Client: The target is thioredoxin from Bacillota, and the binder is a nanobody of 120 residues. Numbers simply count along each chain as shown, not by an antibody numbering scheme.
Target sequence: MSDKITYLTDENFESVLSGAKAAVVDFYADWCGPCMSMVSLYDQLAEEYDGKVVFCKVNTDEQKRLAIKNKVMSIPCFMFYKDGSMAERHDGTMSEVDFKKKLDAIL
Starting nanobody: DVQLVESGGGLVQPGGSLRLSCAASGDISGIRAMGWYRQAPGKQRELVATITSSGFTLYADSVKGRFTISRDNAKNTVYLQMNSLRPEDTAVYYCNAHKLITSIFARPYWGQGTLVTVSS

Computed backbone of the complex, before any changes:
């Protein structure tokens, strides 16, 4: 588990994302196999992009309102934010190459 | 609905081993993860280990390298092999299963718990 990851709740979601020039949000659940398959890559990228992109996670079982409000229909779901606005959304797992392309696009 | 039956708890000396079992029965379609939580007296229930239907595992930091979760799909049973037991592992161990409600939400089911006591 990387200490470079910010865990979002109803209370900090908007302030964290509006305060970041670039951010990515991973919507996940602990019972989700595909979500767990992404953990190592997400942690690696959080270290690699430290200081450039704020890496966030939302546990959908703990933050049901956030999942519904953001219209998350499948997990994992990755939302990419640039200058406080959602720039792109990806449903499902992602290769390292594709993930980096999306991260570079919000820099 | 879903029934979870634990077994394997007991009294063991520090450094010893125990193997917990949890058999799932009933309407078990849609279970995506099974695992173990524990609760010591005066403490909150905490995750110990979980295994997803696809085989991914997650362990609490306090048990990594000592505990191993595994699954027998034919028997719908999960096991927790607990090695190098310490007095702080003393707790009631609860089997848990998460069954899908929607594509992004799951309902937890709990067993009755089995007591593990680690004492000299």
């Amino acid at each position: 588990m990387s200490d470079k990851i910010t865990y979002l709740t109803d209370e900090n979601f908007e302030s964290v994302l509006s305060g970041a020039k670039a951010a990515v949000v991973d919507f996940y659940a602990d019972w989700c196999g595909p979500c767990m398959s992404m953990v190592s890559l997400y942690d690696q990228l959080a270290e690699e992009y430290d200081g450039k992109v704020v890496f966030c996670k939302v546990n959908t079982d703990e933050q049901k309102r956030l999942a519904i409000k953001n219209k998350v229909m499948s997990i994992p779901c990755f939302m990419f934010y640039k200058d406080g606005s959602m720039a792109e959304r990806h449903d499902g797992t992602m290769s390292e190459v594709d993930f980096k392309k999306k991260l570079d696009a919000i820099l | 609905d879903v029934q979870l039956v634990e077994s394997g708890g007991g009294l063991v000396q520090p450094g010893g081993s125990l193997r917990l079992s949890c058999a799932a029965s009933g309407d078990i379609s849609g279970i995506r993860a099974m695992g173990w939580y524990r609760q010591a007296p005066g403490k909150q229930r905490e995750l110990v280990a979980t295994i997803t239907s696809s085989g991914f595992t997650l362990y609490a930091d306090s048990v990594k390298g000592r505990f191993t979760i595994s699954r027998d799909n034919a028997k719908n049973t999960v096991y927790l092999q607990m090695n190098s037991l310490r007095p702080e592992d003393t707790a009631v161990y609860y089997c848990n299963a998460h069954k899908l409600i929607t594509s992004i939400f799951a309902r937890p089911y709990w067993g009755q718990g089995t007591l593990v006591t680690v004492s000299s």
How does the starting design sit on the target?

Consultant: Everything here, structures and outcomes alike, is computed by a model; nothing has been measured. Thioredoxin is a small redox protein whose active site carries the motif WCGPC, here W31 to C35, and the modelled nanobody sits over that motif and the surfaces beside it. Much of the binder gathers around the target's W31: R32 and A33 from CDR1, and H98, L100 and A106 from CDR3, all pack against it. In CDR2, T52 lies on G33, while F56 covers G33, M36 and S37. The rest of CDR3 reaches the other side of the site. There the side chain of S103 hydrogen-bonds to the backbone of M73, the backbone of I104 hydrogen-bonds to T60, and the I104 side chain packs along V72, M73, S74 and I75. F105 fills a patch made by T60, K64, A67 and I68.

Client: Take A33 in CDR1, one of the residues on W31. What does A33F do?

Consultant: A33F is predicted to be deleterious, so the incumbent stays as it is. A33 is a small residue resting against the target's W31. With phenylalanine there, the model doesn't settle on a placement it trusts, so no new contacts can be read. A likely reason is size: the ring may need more room than this spot beside W31 offers.

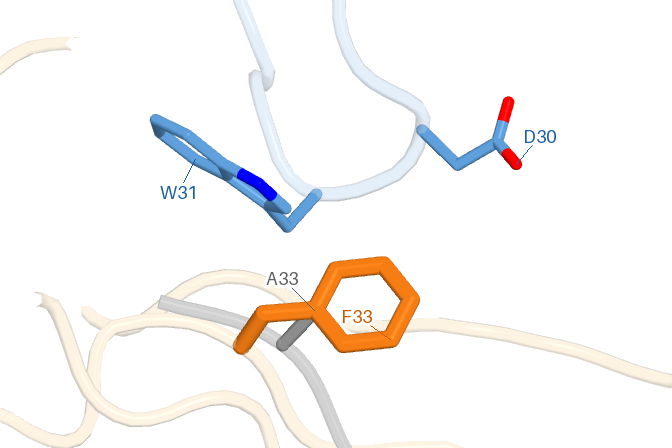
Close-up of A33F, with the old side chain in gray, the new one in orange and target residues D30 and W31 in blue. Here and below, any dashes link polar atoms that lie close in one sampled model; some don't hold up in repeat predictions, and the text doesn't count them.

Client: L58 is at the end of CDR2, near the target's M36. How does L58F fare?

Consultant: Predicted affinity is much higher, and L58F becomes the new incumbent. L58 only grazes M36, whereas F58 packs firmly on both M36 and V39. The larger aromatic side chain probably covers more of this greasy patch. Nearby, the binder's Y37 gains a hydrogen bond to D30 and L47 now packs on D30, while T52 loses its packing on G33. The binder's D61 also comes close to the target's D43, a pairing of like charges that is unlikely to help.

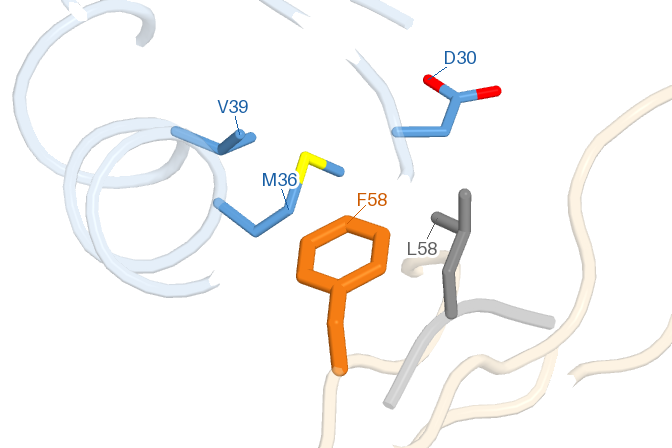
Close-up of L58F, with target residues D30, M36 and V39.

Client: In CDR3, H98 is another neighbour of W31. What about H98I?

Consultant: This change is predicted to be strongly deleterious, and H98 stays. The histidine packs on the target's W31; for the isoleucine, the model gives no placement firm enough to read. Isoleucine is greasy but has no aromatic ring to set against the tryptophan, which may be part of the loss.

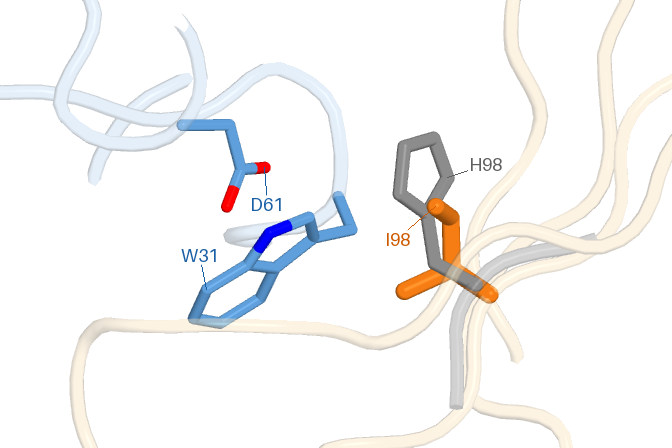
Close-up of H98I, with target residues W31 and D61.

Client: The next candidate returns to CDR2, where F56 covers G33, M36 and S37. What happens with F56I?

Consultant: Predicted affinity is lower, so F56 is kept. I56 still packs on G33 but no longer on M36 or S37, as might be expected when a broad ring gives way to a smaller side chain. The like-charge approach between the binder's D61 and the target's D43 also disappears, which evidently doesn't make up for the lost packing.

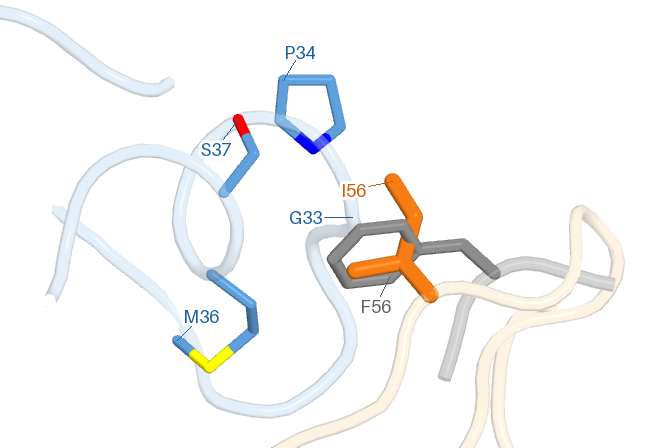
Close-up of F56I, with target residues G33, P34, M36 and S37.

Client: Back at position 33, the change is now to the smallest residue, A33G. What is its outcome?

Consultant: A33G is predicted to be strongly deleterious, and the incumbent keeps A33. The alanine's packing on W31 goes, and the glycine makes no steady contact with the target. Glycine has no side chain to offer and also loosens the backbone, and either could contribute.

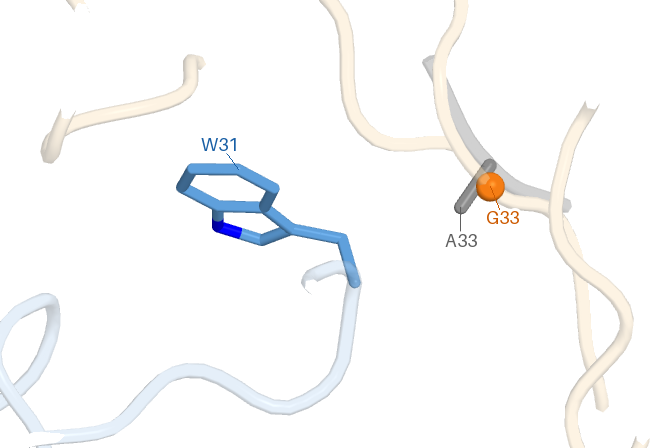
Close-up of A33G, with target residue W31.

Client: T50 sits at the start of CDR2 and just brushes the target's D30. How does T50I do?

Consultant: T50I is predicted to be beneficial, and it joins L58F in the incumbent. I50 packs on D30, where T50 hardly reached it. The bulkier, greasier side chain presumably fills this edge of the interface better, though D30 is itself charged, so the contact alone may not be the whole story.

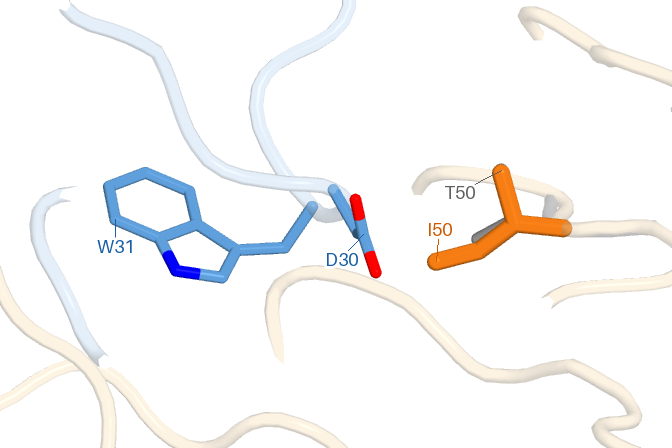
Close-up of T50I, with target residues D30 and W31.

Client: One candidate makes two changes together, R32Y in CDR1 and H98Y in CDR3. Both residues pack on W31. What is the result?

Consultant: Predicted affinity is higher, and both changes are carried forward. Y32 and Y98 each pack on the target's W31, just as R32 and H98 did, so the list of contacts there is unchanged. I50 does lose its packing on D30. One plausible reason for the gain is that two aromatic rings suit a tryptophan better than an arginine and a histidine do. Since the changes come as a pair, the gain can't be credited to either one.

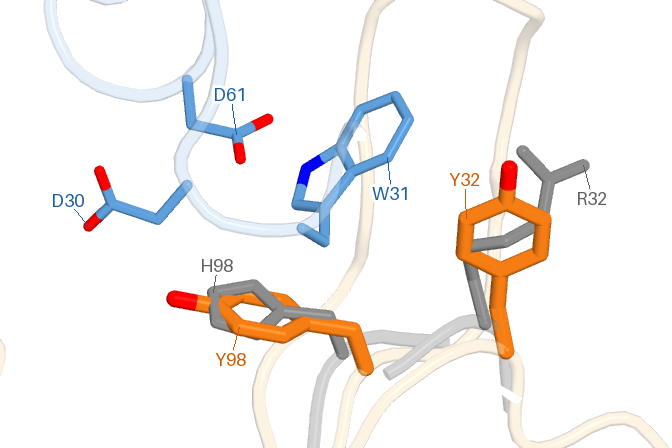
Close-up of R32Y + H98Y, with target residues D30, W31 and D61.

Client: Now F105, the CDR3 residue on T60, K64, A67 and I68. What does F105K do?

Consultant: F105K is predicted to be strongly deleterious, so F105 remains. The lysine side chain hydrogen-bonds to the backbone of the target's D61, but all the packing on T60, K64, A67 and I68 is gone. A positive charge is probably a poor match for a patch that includes the greasy A67 and I68 and the positively charged K64.

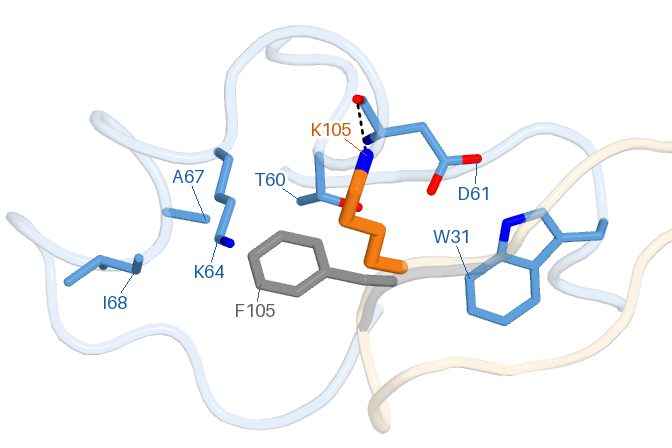
Close-up of F105K, with target residues W31, T60, D61, K64, A67 and I68.

Client: Another double candidate: Y98W + F105Y. Where does it land?

Consultant: Predicted affinity is much lower, and neither change is kept. In the incumbent, Y98 packs on W31 and F105 on its four-residue patch. In the variant, neither new side chain has a placement the model trusts. With no reliable contacts and two changes at once, the cause can't be assigned.

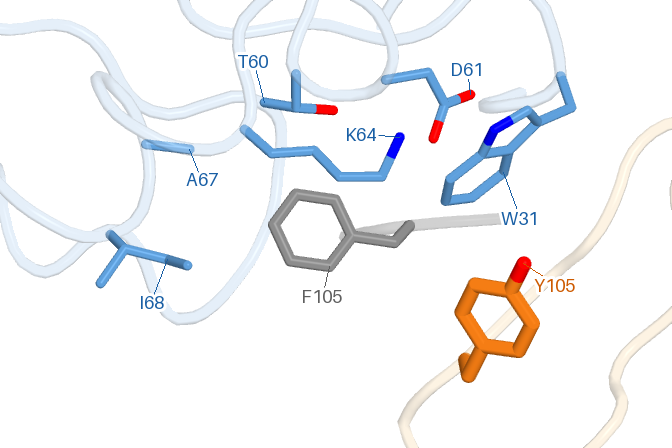
Close-up of the F105Y part of Y98W + F105Y, laid onto the earlier design's pose, with target residues W31, T60, D61, K64, A67 and I68.

Client: And F105G, which removes the side chain altogether?

Consultant: It is predicted to be strongly deleterious, and the incumbent is unchanged. F105 covers T60, K64, A67 and I68; with glycine, the model no longer commits to a placement. Losing the whole ring probably leaves that patch without a partner.

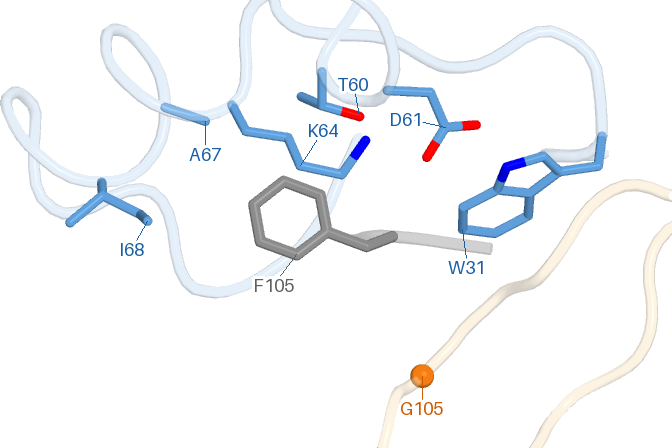
Close-up of F105G, laid onto the earlier design's pose, with target residues W31, T60, D61, K64, A67 and I68.

Client: What about F105Y on its own?

Consultant: On its own, F105Y is predicted to be deleterious, though less severely than the lysine or glycine changes, and F105 stays. Y105 packs on D61 and K64, having given up T60, A67 and I68. The added hydroxyl makes the ring more polar, which may suit the greasy part of this patch less well.

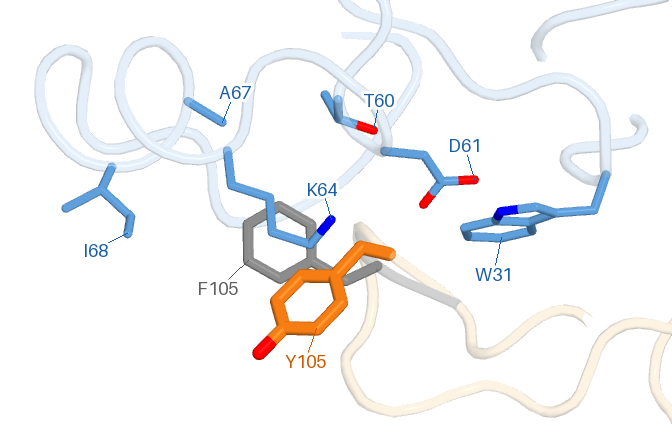
Close-up of F105Y, with target residues W31, T60, D61, K64, A67 and I68.

Client: The next candidate pairs two CDR2 changes, I50T + F58N. In the incumbent, I50 packs on W31 and F58 on M36 and V39. How does the pair do?

Consultant: The pair is predicted to be strongly deleterious, and the incumbent keeps I50 and F58. T50 packs on D30, and its side chain hydrogen-bonds to the D30 backbone, but the packing on W31 is gone. N58 keeps M36 and loses V39, and F56 also lets go of M36. Swapping two greasy side chains for polar ones likely weakens the packing here, but the shares of the two changes can't be separated.

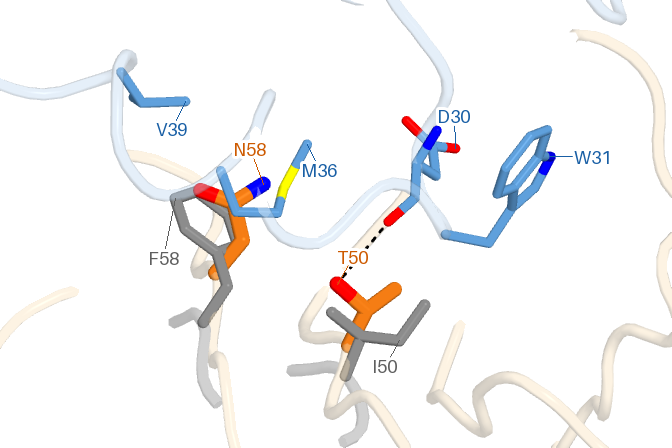
Close-up of I50T + F58N, with target residues D30, W31, M36 and V39.

Client: In CDR3, L100 packs on W31, and I104 runs along V72 to I75. What does L100F + I104V do?

Consultant: Predicted affinity is much lower, so both original residues stay. F100 still packs on W31. V104 keeps its backbone hydrogen bond to T60 and its packing on V72, M73 and S74, and adds T60, but drops I75. That modest reshuffling doesn't account for so large a loss, and the candidate doesn't show which change matters more.

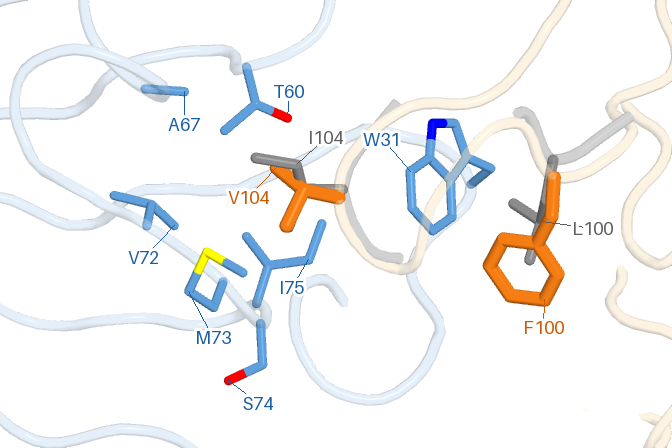
Close-up of L100F + I104V, with target residues W31, T60, A67, V72, M73, S74 and I75.

Client: Then I104L alone, a change of shape more than of size?

Consultant: It is predicted to be deleterious, and I104 is retained. L104 keeps the backbone hydrogen bond to T60 and the packing on V72, S74 and I75, but loses M73. The binder's D61 gains a hydrogen bond to the backbone of the target's M1, without rescuing the candidate. The two side chains are equally greasy, so the difference may lie in where the branch falls.

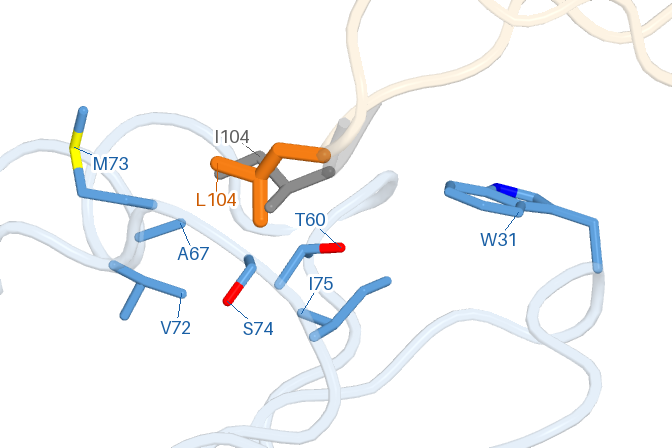
Close-up of I104L, with target residues W31, T60, A67, V72, M73, S74 and I75.

Client: T52, in the middle of CDR2, lies near W31 and G33. What is the effect of T52I?

Consultant: T52I is predicted to be neutral, and the incumbent is left as it is. T52 only skims W31 and G33, and I52 does the same. A33 loses its packing on W31 in this model, yet the prediction hardly moves. A residue so lightly engaged probably has little influence either way.

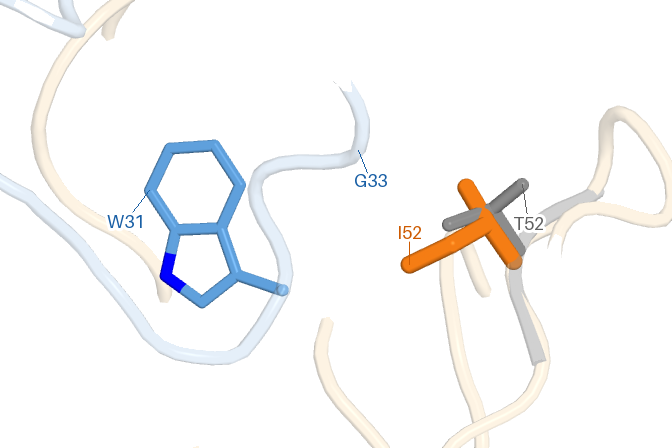
Close-up of T52I, with target residues W31 and G33.

Client: Position 105 comes up again, with F105W. What does the larger aromatic do?

Consultant: This one is also predicted to be neutral, so F105 stays in place. W105 packs on T60, K64 and I68 and loses A67, while its side chain gains a hydrogen bond to the backbone of T60. The new bond may offset the lost packing.

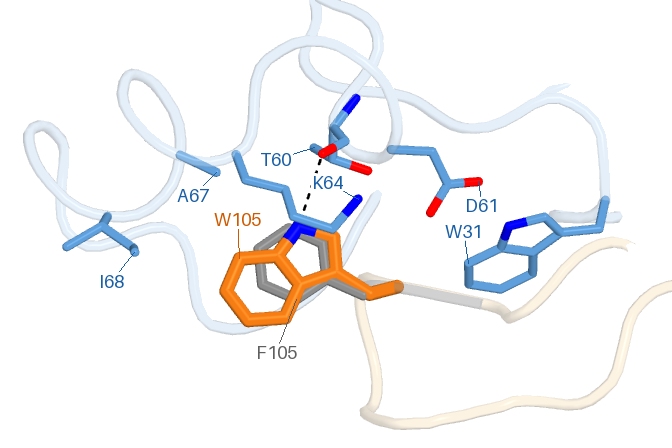
Close-up of F105W, with target residues W31, T60, D61, K64, A67 and I68.

Client: A106 ends the CDR3 contact stretch, packing on W31 with its backbone hydrogen-bonded to the target's D61. How does A106E fare?

Consultant: Predicted affinity is much lower, and A106 is kept. E106 hardly meets W31, its backbone bond to D61 is gone, and the whole binder shifts. Y32 and A33 come off W31, and Y37 loses its bond to D30. New packing appears, from I50 and Y98 on P34 and from F105 on M73, but it doesn't compensate. A larger, negatively charged side chain close to the target's D61 is a likely source of trouble.

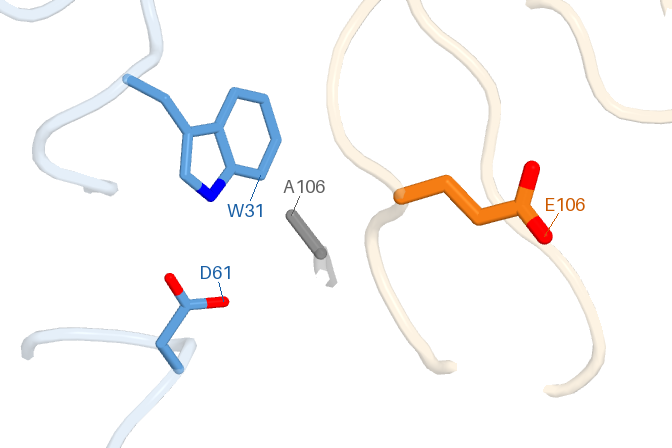
Close-up of A106E, with target residues W31 and D61.

Client: Back to position 58, where F58 packs on M36 and V39. What of F58M?

Consultant: F58M is predicted to be strongly deleterious, and F58 holds its place. M58 still packs on M36 but loses V39. Methionine is greasy and fairly long, so the likely shortfall is the broad, rigid face of an aromatic ring.

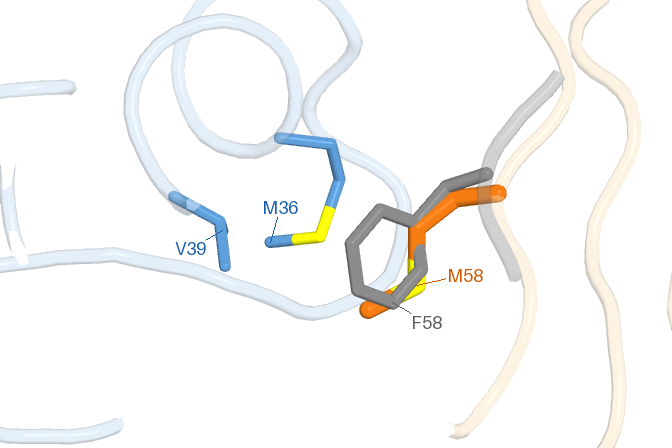
Close-up of F58M, with target residues M36 and V39.

Client: And I104T + F105Y, two neighbours in CDR3?

Consultant: Together they are predicted to be strongly deleterious, and the incumbent stands. I104 and F105 cover V72 to I75 and T60 to I68 between them, but the model places neither replacement with confidence. Both changes add polarity to greasy contacts, which may hurt, though their separate contributions stay unknown.

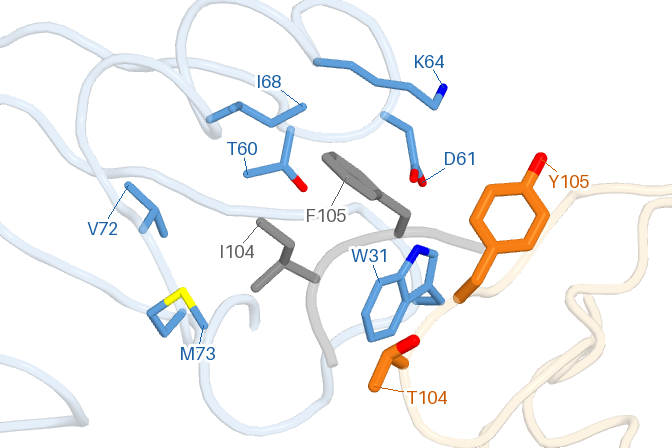
Close-up of I104T + F105Y, laid onto the earlier design's pose, with target residues W31, T60, D61, K64, I68, V72 and M73.

Client: Which design stands as the overall best?

Consultant: It is the one reached with R32Y + H98Y, on top of L58F and T50I. Its predicted affinity is much higher than the starting design's, and its modelled interface is confident.
Final nanobody: DVQLVESGGGLVQPGGSLRLSCAASGDISGIYAMGWYRQAPGKQRELVAIITSSGFTFYADSVKGRFTISRDNAKNTVYLQMNSLRPEDTAVYYCNAYKLITSIFARPYWGQGTLVTVSS

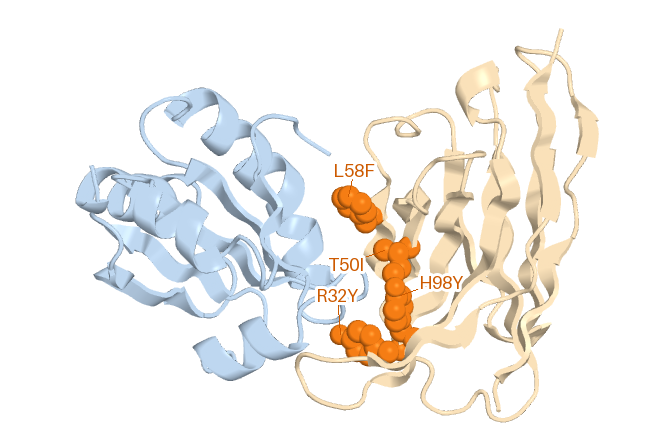
The whole final complex, with the target in pale blue, the binder in pale orange and the side chains that differ from the start as orange spheres.

Client: What, then, does this target want from a binder?

Consultant: The predictions favor a binder that surrounds W31 with well-fitted, mostly uncharged side chains. Position 33 wants something small: alanine is favored over both phenylalanine and glycine. Tyrosines at 32 and 98 are favored as a pair, while isoleucine does badly at 98. Tryptophan at 98 appears only alongside F105Y, so it remains unsettled. At 106, alanine is favored, and glutamate is best avoided.

In CDR2, position 58 shows the clearest preference. Phenylalanine, which reaches both M36 and V39, is favored by a wide margin over leucine and methionine; asparagine also fares badly, though only in a pair. Phenylalanine is favored over isoleucine at 56 too. Isoleucine is favored over threonine at 50, while at 52 the same swap makes no real difference.

In CDR3, position 105 calls for a large, greasy aromatic to cover T60, K64, A67 and I68. Phenylalanine and tryptophan are predicted to serve about equally well, tyrosine less well, and lysine and glycine poorly. Next to it, isoleucine at 104 is favored over leucine. Valine and threonine there come only in losing pairs, so the case against each is weaker.

The broad advice is to keep aromatic bulk at 56, 58 and 105, keep 33 and 106 small, and avoid putting charge at 105 or 106. Contact lists deserve some caution as well: L100F + I104V keeps most of its contacts and is still predicted to be much worse.